The target is a helix-turn-helix transcriptional regulator from Phocaeicola.

Target sequence: PYTAGGKGQADVPHFPGRNHLCGLWQEIKEKIDLLFDNYTKRLYHQIPSLTDGDIQICCLIKLRFSNGDIANMLAISPTSVSKRKLRLKERIVQEIGSLGENQSLDLWLMEY

Starting nanobody, numbered sequentially along the chain: EVQLVESGGGLVQAGGSLRLSCVASGITSGLLAAAWYRQPPGNERDWVATILGELTLYADSVKGRFTVSRDNAKNTLYLQMNSLEPEDTATYYCWDYTRPIWGQGTLVTVSS

Structure prediction before any mutation:
């Protein structure tokens, strides 16, 4: 199967390999939806304002990647991961009001 | 009760190989979405590899040297580790995304 990192130079801002998941997102979403009861489709349906970038973060949280791992996989800074998670949480809360008792985005998505 | 049991760790010289196993006890169709992590001594747990059905993903530090695979008939996840380096020394854990549990780990020590 495809692995990120390709042949050396495909790296950074050299692309395409810098975001190690760039060519794989459709397959990742399909596998996650198969395994977790249409996870991304349910999220889009309940929260139509989610962007593709939002769904990518949702998938990585479902797969239990740390902020550091997400940063490496998406080739962005850890601060950028935190900001994307904050905005993602704001979008979800805007639509549904609350994440429940502990307000944790990660836990809410892991159980979704 | 499902439990994950890792085995196959040990002491190996740099350049050597080991194959780790992770068996899901309690016999269900497990490990279809699973991962290997490792915790070097005194450090946090790092992601190593993920398998989602047929799709495999690897951390940059192990790509090309490690291969994750699964034997569905045995409910067993494998990690083939080749060209081992001292930096690969860690306790290795498997993780099942569909039942979020950790195994007890298996220690790999790579001597120079």
């Amino acid at each position: 199967p495809y692995t990120a990192g390709g042949k050396g130079q495909a790296d950074v801002p050299h692309f395409p390999g810098r975001n190690h998941l760039c060519g794989l997102w459709q397959e990742i979403k399909e596998k996650i939806d198969l395994l977790f009861d249409n996870y991304t489709k349910r999220l889009y349906h309940q929260i139509p304002s989610l962007t593709d970038g939002d769904i990518q973060i949702c998938c990585l949280i479902k797969l239990r990647f740390s902020n550091g791992d997400i940063a490496n996989m998406l080739a962005i800074s850890p601060t950028s991961v935190s900001k994307r998670k904050l905005r993602l949480k704001e979008r979800i809360v805007q639509e549904i009001g609350s994440l429940g008792e502990n307000q944790s985005l990660d836990l809410w998505l892991m159980e979704y | 009760e499902v439990q994950l049991v890792e085995s196959g760790g040990g002491l190996v010289q740099a350049g050597g190989s080991l194959r780790l196993s992770c068996v899901a006890s309690g016999i269900t169709s497990g490990l279809l979405a699973a991962a290997w992590y490792r915790q070097p001594p005194g450090n946090e747990r790092d992601w190593v590899a993920t398998i989602l059905g047929e799709l495999t993903l690897y951390a940059d530090s192990v790509k090309g040297r490690f291969t994750v695979s699964r034997d569905n008939a045995k409910n067993t996840l494998y990690l083939q580790m080749n060209s081992l380096e001292p930096e690969d020394t860690a306790t290795y854990y498997c993780w099942d995304y569909t039942r979020p549990i950790w195994g007890q780990g298996t220690l790999v020590t790579v001597s120079s």

All structures and binding effects here were computed, and none has been tested experimentally.

## Candidate 1: Leu52Arg

The binder's Leu52, in CDR2, rested against the target's Lys31 and Leu63. The way I see it, replacing it with arginine was a large loss for predicted binding. No reliable pose emerged. A long, positively charged side chain probably suited neither the greasy Leu63 nor the like-charged Lys31.

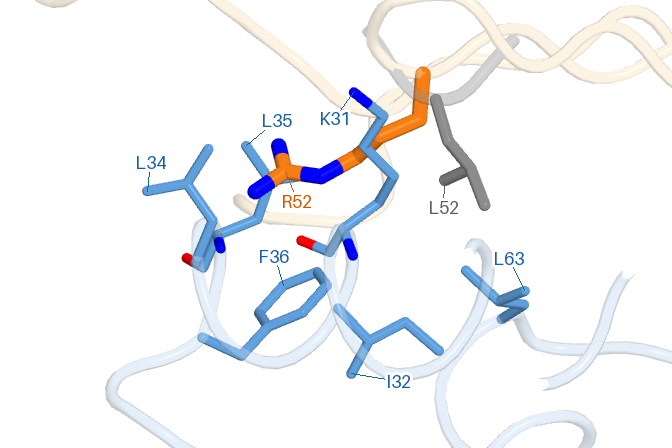
Leu52Arg laid onto the parent's pose near target Lys31, Leu35 and Leu63, with the old side chain gray, the new one orange and target residues blue. Only one of the repeated predictions is pictured each time, with dashes for its possible hydrogen bonds; the discussion ignores those that don't recur across predictions.

## Candidate 2: Leu57Ala

Also in CDR2, the binder's Leu57 touched Leu21 in a target loop. Trimming it to alanine seemed to hurt predicted binding, and the parent sequence stayed. The model could not place this variant with confidence, but a lone methyl group was probably too short to maintain the hydrophobic contact.

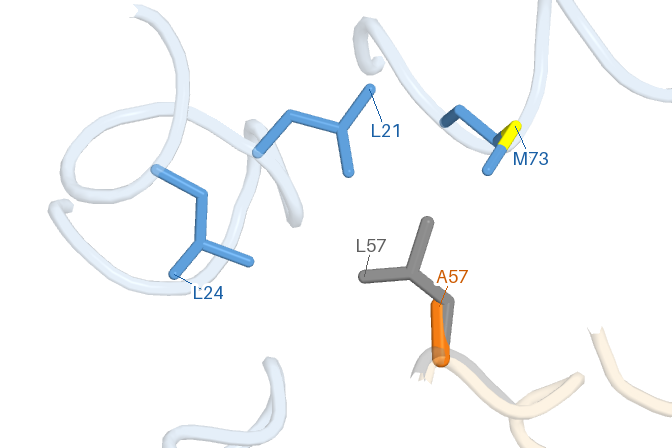
Leu57Ala overlaid on the parent's pose, with target Leu21, Leu24 and Met73.

## Candidate 3: Leu52Thr

Threonine took the place of the binder's Leu52, which lay against the target's Lys31 and Leu63. This mutation within the binding region strongly disfavored binding in the prediction. The pose was uncertain. Threonine is shorter, branches near the backbone and carries a hydroxyl, so it likely could not supply leucine's nonpolar reach.

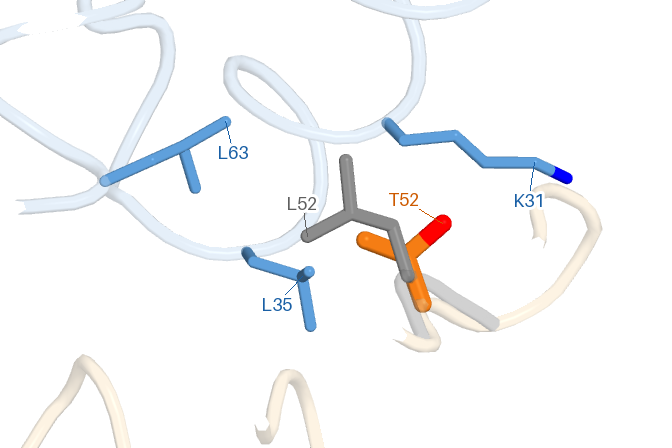
Leu52Thr overlaid on the parent's pose, with target Lys31, Leu35 and Leu63.

## Candidate 4: Leu52Asn

The same binder leucine, beside target Lys31 and Leu63, became asparagine. Looking at Leu52Asn, the computed binding verdict was very unfavorable, with no dependable pose. Asparagine has roughly leucine's outline but ends in a polar amide, which suggests that shape alone was not enough here.

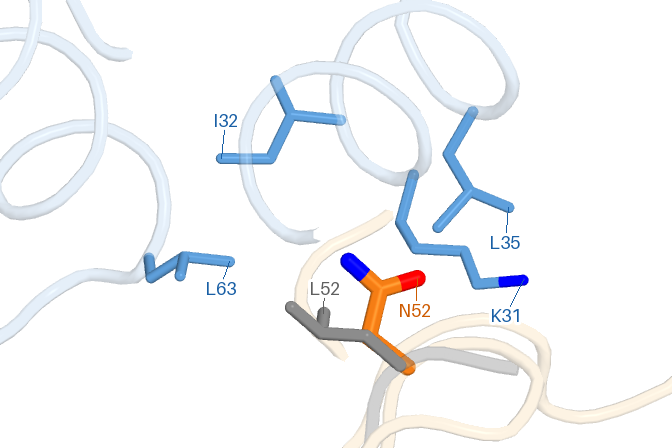
Leu52Asn overlaid on the parent's pose, with target Lys31, Ile32, Leu35 and Leu63.

## Candidate 5: Leu52Asp

Aspartate put a negative charge where the binder's Leu52 had met the target's Lys31 and Leu63. Here's the takeaway for Leu52Asp: predicted binding deteriorated sharply. The complex could not be modeled confidently. Any attraction to Lys31 was presumably outweighed by the cost of stripping water from a carboxylate next to Leu63.

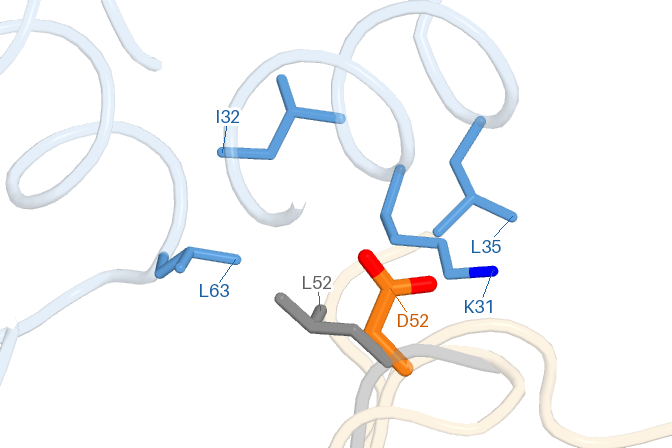
Leu52Asp overlaid on the parent's pose, with target Lys31, Ile32, Leu35 and Leu63.

## Candidate 6: Leu52Gln

Glutamine, longer and more flexible than asparagine, replaced the binder's Leu52 alongside target Lys31 and Leu63. As I read it, this was a heavy loss for modeled binding, and the pose was again unresolved. The extra methylene apparently did not make up for a polar tip in a largely hydrophobic spot.

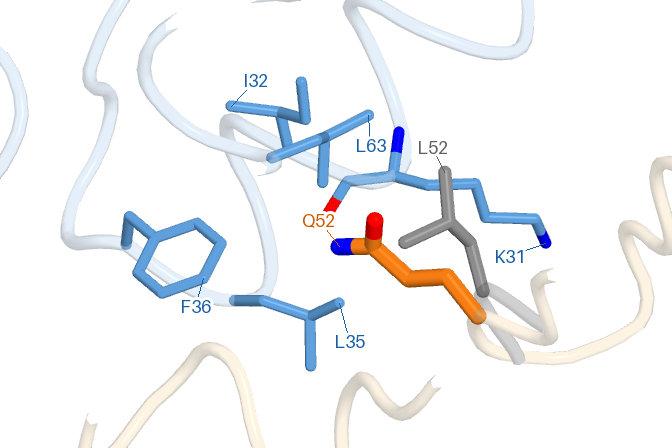
Leu52Gln overlaid on the parent's pose, with target Lys31, Leu35, Phe36 and Leu63.

## Candidate 7: Leu57Tyr

The binder's Leu57, which leaned on the target's Leu21, became tyrosine. The change seemed to hurt predicted binding badly and left no trustworthy pose. Since alanine had also fallen short, this site may have needed a nonpolar group of intermediate size, with too little room for a rigid ring.

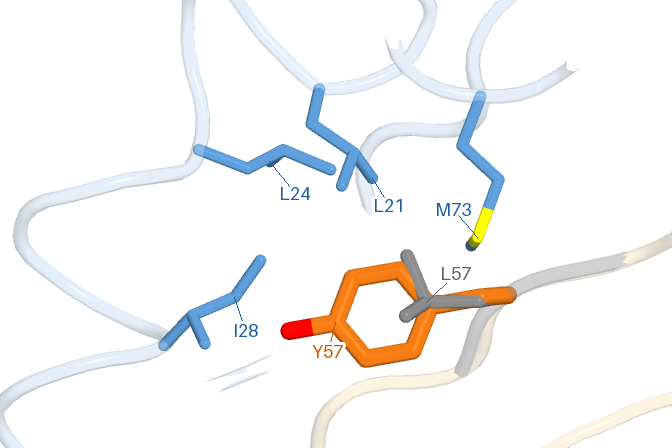
Leu57Tyr overlaid on the parent's pose, with target Leu21, Leu24, Ile28 and Met73.

## Candidate 8: Leu57Lys

Lysine replaced the binder's Leu57 opposite target Leu21. In the model, this mutation disfavored binding to the target. With the pose uncertain, I can only infer that lysine's flexible carbon chain was an incomplete substitute for leucine and that its charge was unwelcome.

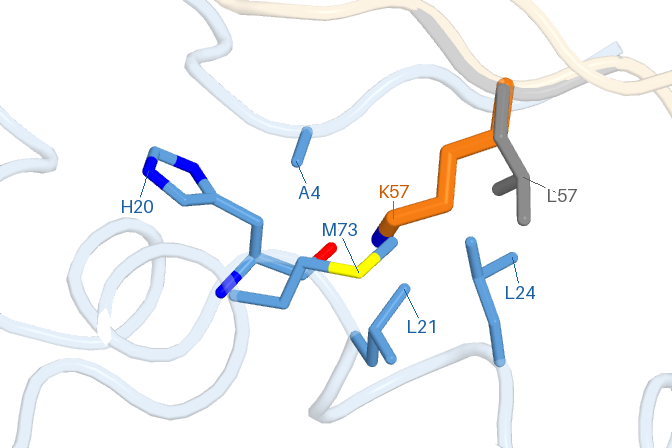
Leu57Lys overlaid on the parent's pose, with target His20, Leu21, Leu24 and Met73.

## Candidate 9: Leu57Arg

Arginine came next at binder position 57, where leucine had contacted the target's Leu21. The predicted binding verdict was strongly unfavorable, and no convincing pose was found. Arginine combines bulk with charge, which may explain why it fared worse than lysine. The starting design remained the parent sequence.

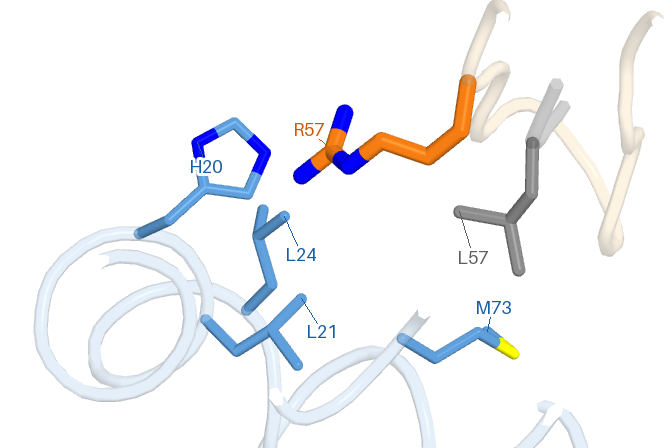
Leu57Arg with target His20, Leu21, Leu24 and Met73.

## Candidate 10: Tyr97Asn

In CDR3, the binder's Tyr97 hydrogen-bonded to the backbone of target Leu63 and lay against Leu63 and Arg64. Here's the takeaway for swapping it to asparagine: predicted binding improved greatly, and this became the parent sequence.

The pose shifted. Asn97 touched the target's Phe36 and Leu63, while the binder's Leu55 lost contact with target Leu24. The contacts alone do not explain so large a gain, though removing a bulky ring may have let the nanobody seat itself better.

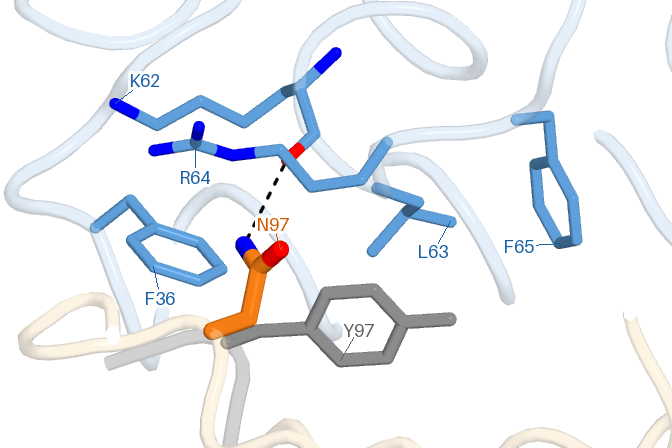
Tyr97Asn with target Phe36, Lys62, Leu63, Arg64 and Phe65.

## Candidate 11: Leu32Arg

The binder's Leu32, in CDR1, sat against the target's Leu35 and was changed to arginine. To my eye, this was a non-event for predicted binding, so leucine stayed. Arg32 still touched Leu35. The position was probably open enough for arginine's carbon chain to make the contact while its charge remained in water.

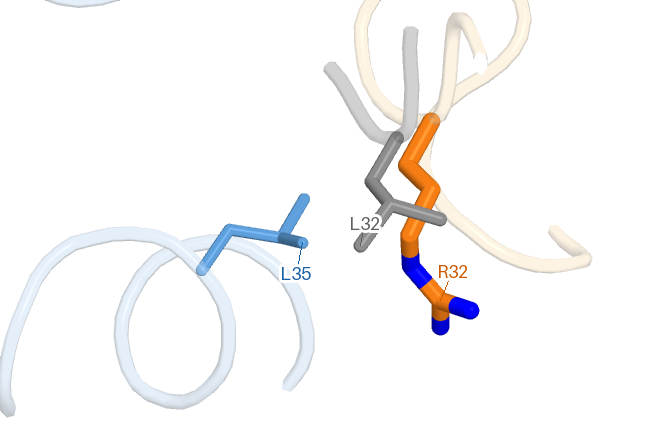
Leu32Arg with target Leu35.

## Candidate 12: Asn97Thr

Threonine replaced the binder's new Asn97, which touched target Phe36 and Leu63. The change seemed to do little to computed binding, and asparagine was kept. Thr97 traded those contacts for a backbone hydrogen bond to the target's Arg64. Similar results from different contacts suggest that being compact mattered more here than any particular interaction.

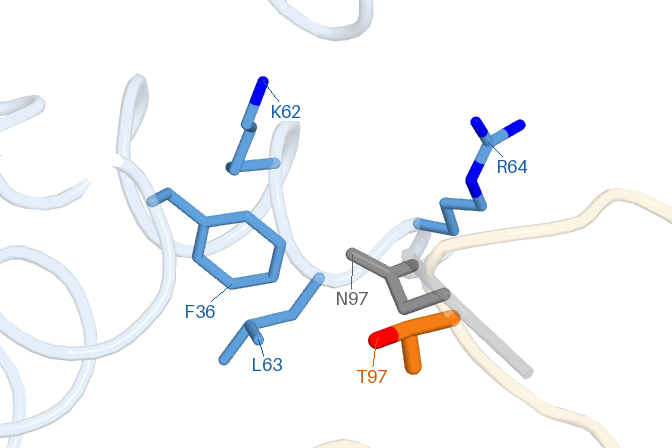
Asn97Thr with target Phe36, Lys62, Leu63 and Arg64.

## Candidate 13: Ala33Asp

The binder's Ala33, in CDR1, nestled against the target's Phe36 and was mutated to aspartate. This strongly disfavored binding in the prediction. The nanobody adopted a different pose, with Asp33 against target Met73. A charged group probably could not occupy the snug spot beside the aromatic ring.

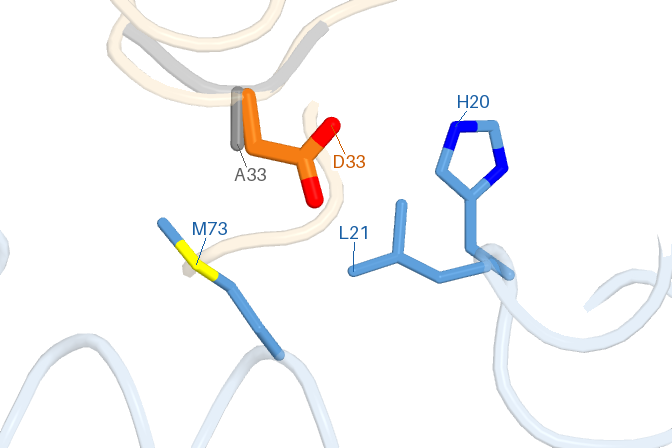
Ala33Asp with the old binder laid onto the new pose, showing target His20, Leu21 and Met73.

## Candidate 14: Thr98Phe

Thr98, in the binder's CDR3, also contacted target Phe36, and here it became phenylalanine. Looking at Thr98Phe, the modeled binding verdict was very unfavorable. No reliable pose was obtained. Aromatic rings can stack well, but only when there is space, and this one likely crowded the interface.

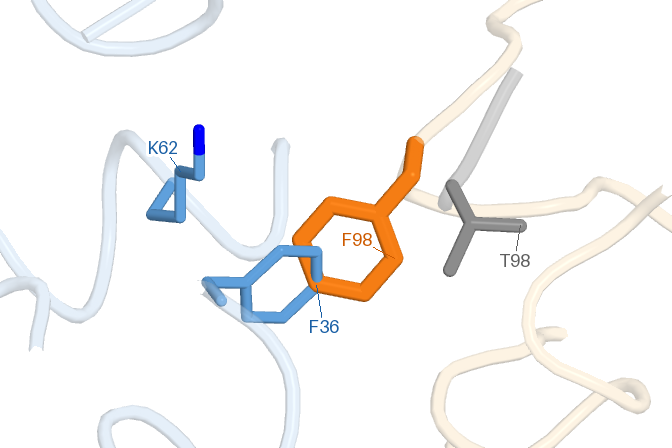
Thr98Phe overlaid on the parent's pose, with target Phe36 and Lys62.

## Candidate 15: Gly53Asp

The binder's Gly53, in CDR2, only grazed the target's Leu35. The takeaway for putting aspartate there was that predicted binding improved, and the mutation joined Tyr97Asn in the parent sequence.

Asp53 lay against target Lys31 and formed a salt bridge with it. As the pose shifted, the binder's Glu54 lost its own salt bridge to that lysine, and Leu52 lost contact with it too. The new pairing was perhaps better placed, and unlike Leu52Asp, it added a charge without removing a leucine.

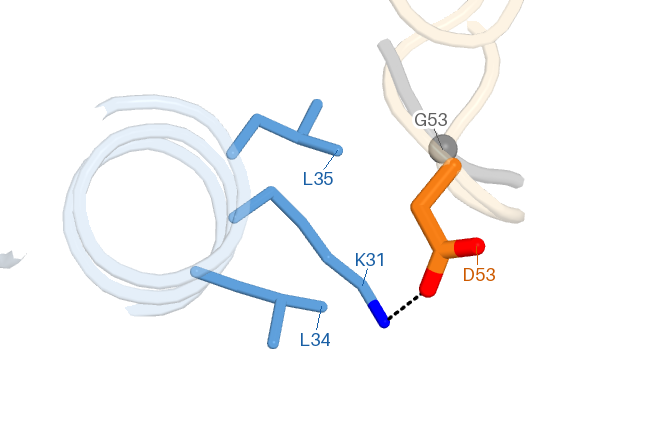
Gly53Asp with target Lys31, Leu34 and Leu35.

## Candidate 16: Leu55Trp

The binder's Leu55, in CDR2, lay along a target helix at Glu27, Ile28 and Lys31. The way I see it, tryptophan there was a large loss for predicted binding. Trp55 reached target Leu24 and still touched Glu27 and Lys31, but gave up Ile28, while the binder's Leu52 came away from target Leu35. The big ring may have spoiled the loop's close fit.

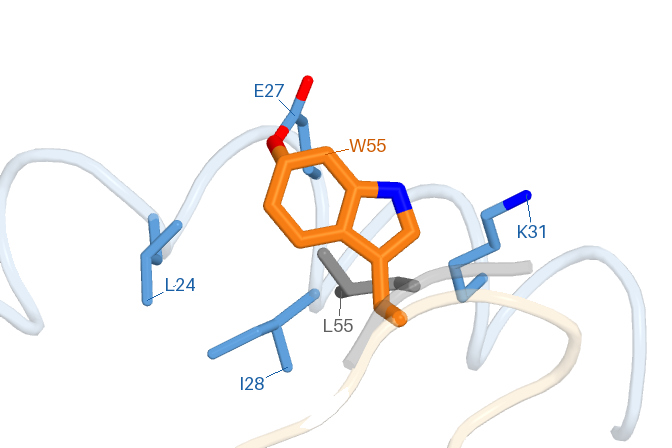
Leu55Trp with target Leu24, Glu27, Ile28 and Lys31.

## Candidate 17: Pro100Lys

Lysine replaced the binder's Pro100, a CDR3 residue resting on target Arg64. The change seemed to help predicted binding and was carried into the parent sequence.

Lys100 reached the target's Met110 and Glu111. Elsewhere, the binder's Tyr37 gained a hydrogen bond to the backbone of target Arg64, Trp102 settled against that arginine, and Asn97 regained contact with target Phe36. Removing proline may have let the loop relax. The nearby glutamate could also have favored a positive charge, although no salt bridge was seen.

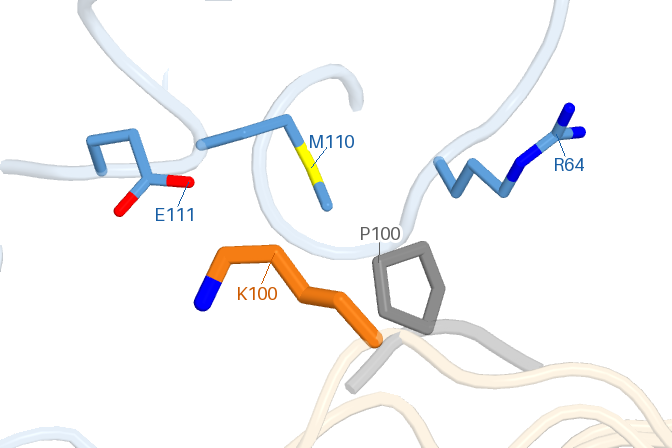
Pro100Lys with target Arg64, Met110 and Glu111.

## Candidate 18: Leu52Phe

By now, the binder's Leu52 touched target Lys31, Leu35 and Leu63, and it was changed to phenylalanine. This mutation heavily disfavored computed binding, and the pose was unresolved. Phenylalanine is hydrophobic but broad and flat. Together with the polar and charged substitutions, it suggests that this site needed both leucine's nonpolar character and its dimensions.

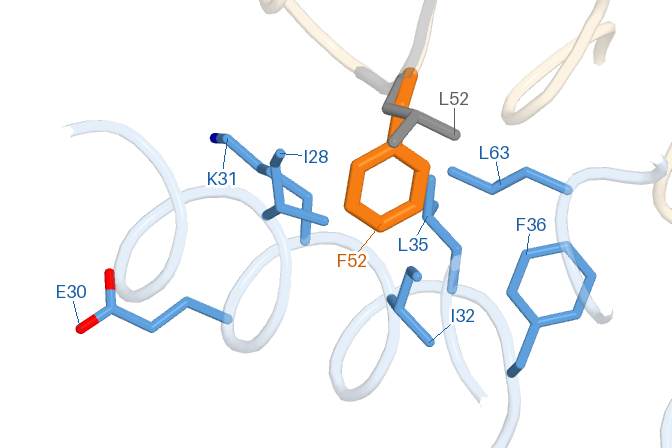
Leu52Phe overlaid on the parent's pose, with target Lys31, Ile32, Leu35 and Leu63.

## Candidate 19: Leu55Asn

Asparagine replaced the binder's Leu55, which contacted the target's Glu27, Ile28 and Lys31. The predicted binding verdict was strongly unfavorable, with no dependable pose. An amide was probably a poor match for Ile28 and the carbon stems of its charged neighbors. With tryptophan also faring badly, a medium-sized hydrophobic side chain looked the best fit.

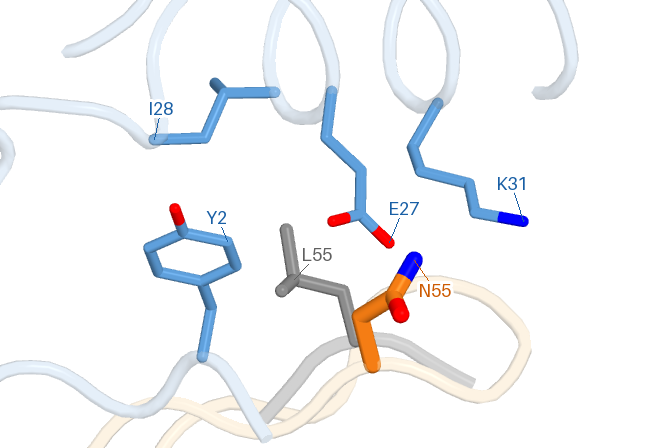
Leu55Asn overlaid on the parent's pose, with target Glu27, Ile28 and Lys31.

## The resulting design

Candidate 17 was the best overall, carrying Tyr97Asn, Gly53Asp and Pro100Lys. Its predicted binding was far better than the starting nanobody's, and its interface was modeled with confidence.

Final sequence: EVQLVESGGGLVQAGGSLRLSCVASGITSGLLAAAWYRQPPGNERDWVATILDELTLYADSVKGRFTVSRDNAKNTLYLQMNSLEPEDTATYYCWDNTRKIWGQGTLVTVSS

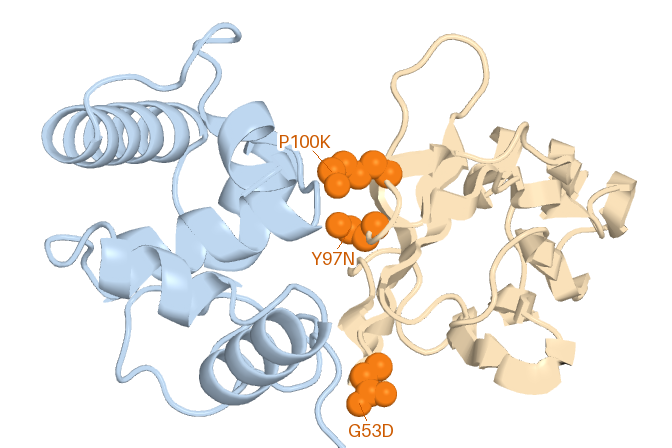
The final complex, with the target pale blue, the binder pale orange and side chains that differ from the start shown as orange spheres.

## What this target wants

The predictions favored leucines at binder positions 52 and 55, covering the target's Ile28, Lys31, Leu35 and Leu63, with Asp53 beside them to pair with Lys31. Leucine also beat every alternative tried at binder position 57, although its contact with target Leu21 was not evident in the final model. Binder position 32 was more forgiving and accepted arginine.

Near the target's Phe36 and Leu63, the models preferred compact binder residues: alanine at 33, asparagine or threonine at 97, and threonine at 98. In the final model, Asn97 also hydrogen-bonded to the backbone of target Lys62. Lysine was favored over proline at binder position 100, facing target Met110 and Glu111.

The binder's Tyr37, Trp95 and Trp102 gathered around target Arg64, its Trp47 met target Phe65, Asp69 and Met73, and its Asp60 hydrogen-bonded to target His20. These residues were never varied, so their individual importance is unknown.

The predictions argued against polar or charged replacements for the CDR2 leucines, a negative charge at binder position 33, and bulky aromatic rings at 52, 55, 57, 97 and 98. They favored closely fitted hydrophobic contacts, with charges added alongside them where the target offered an opposite charge.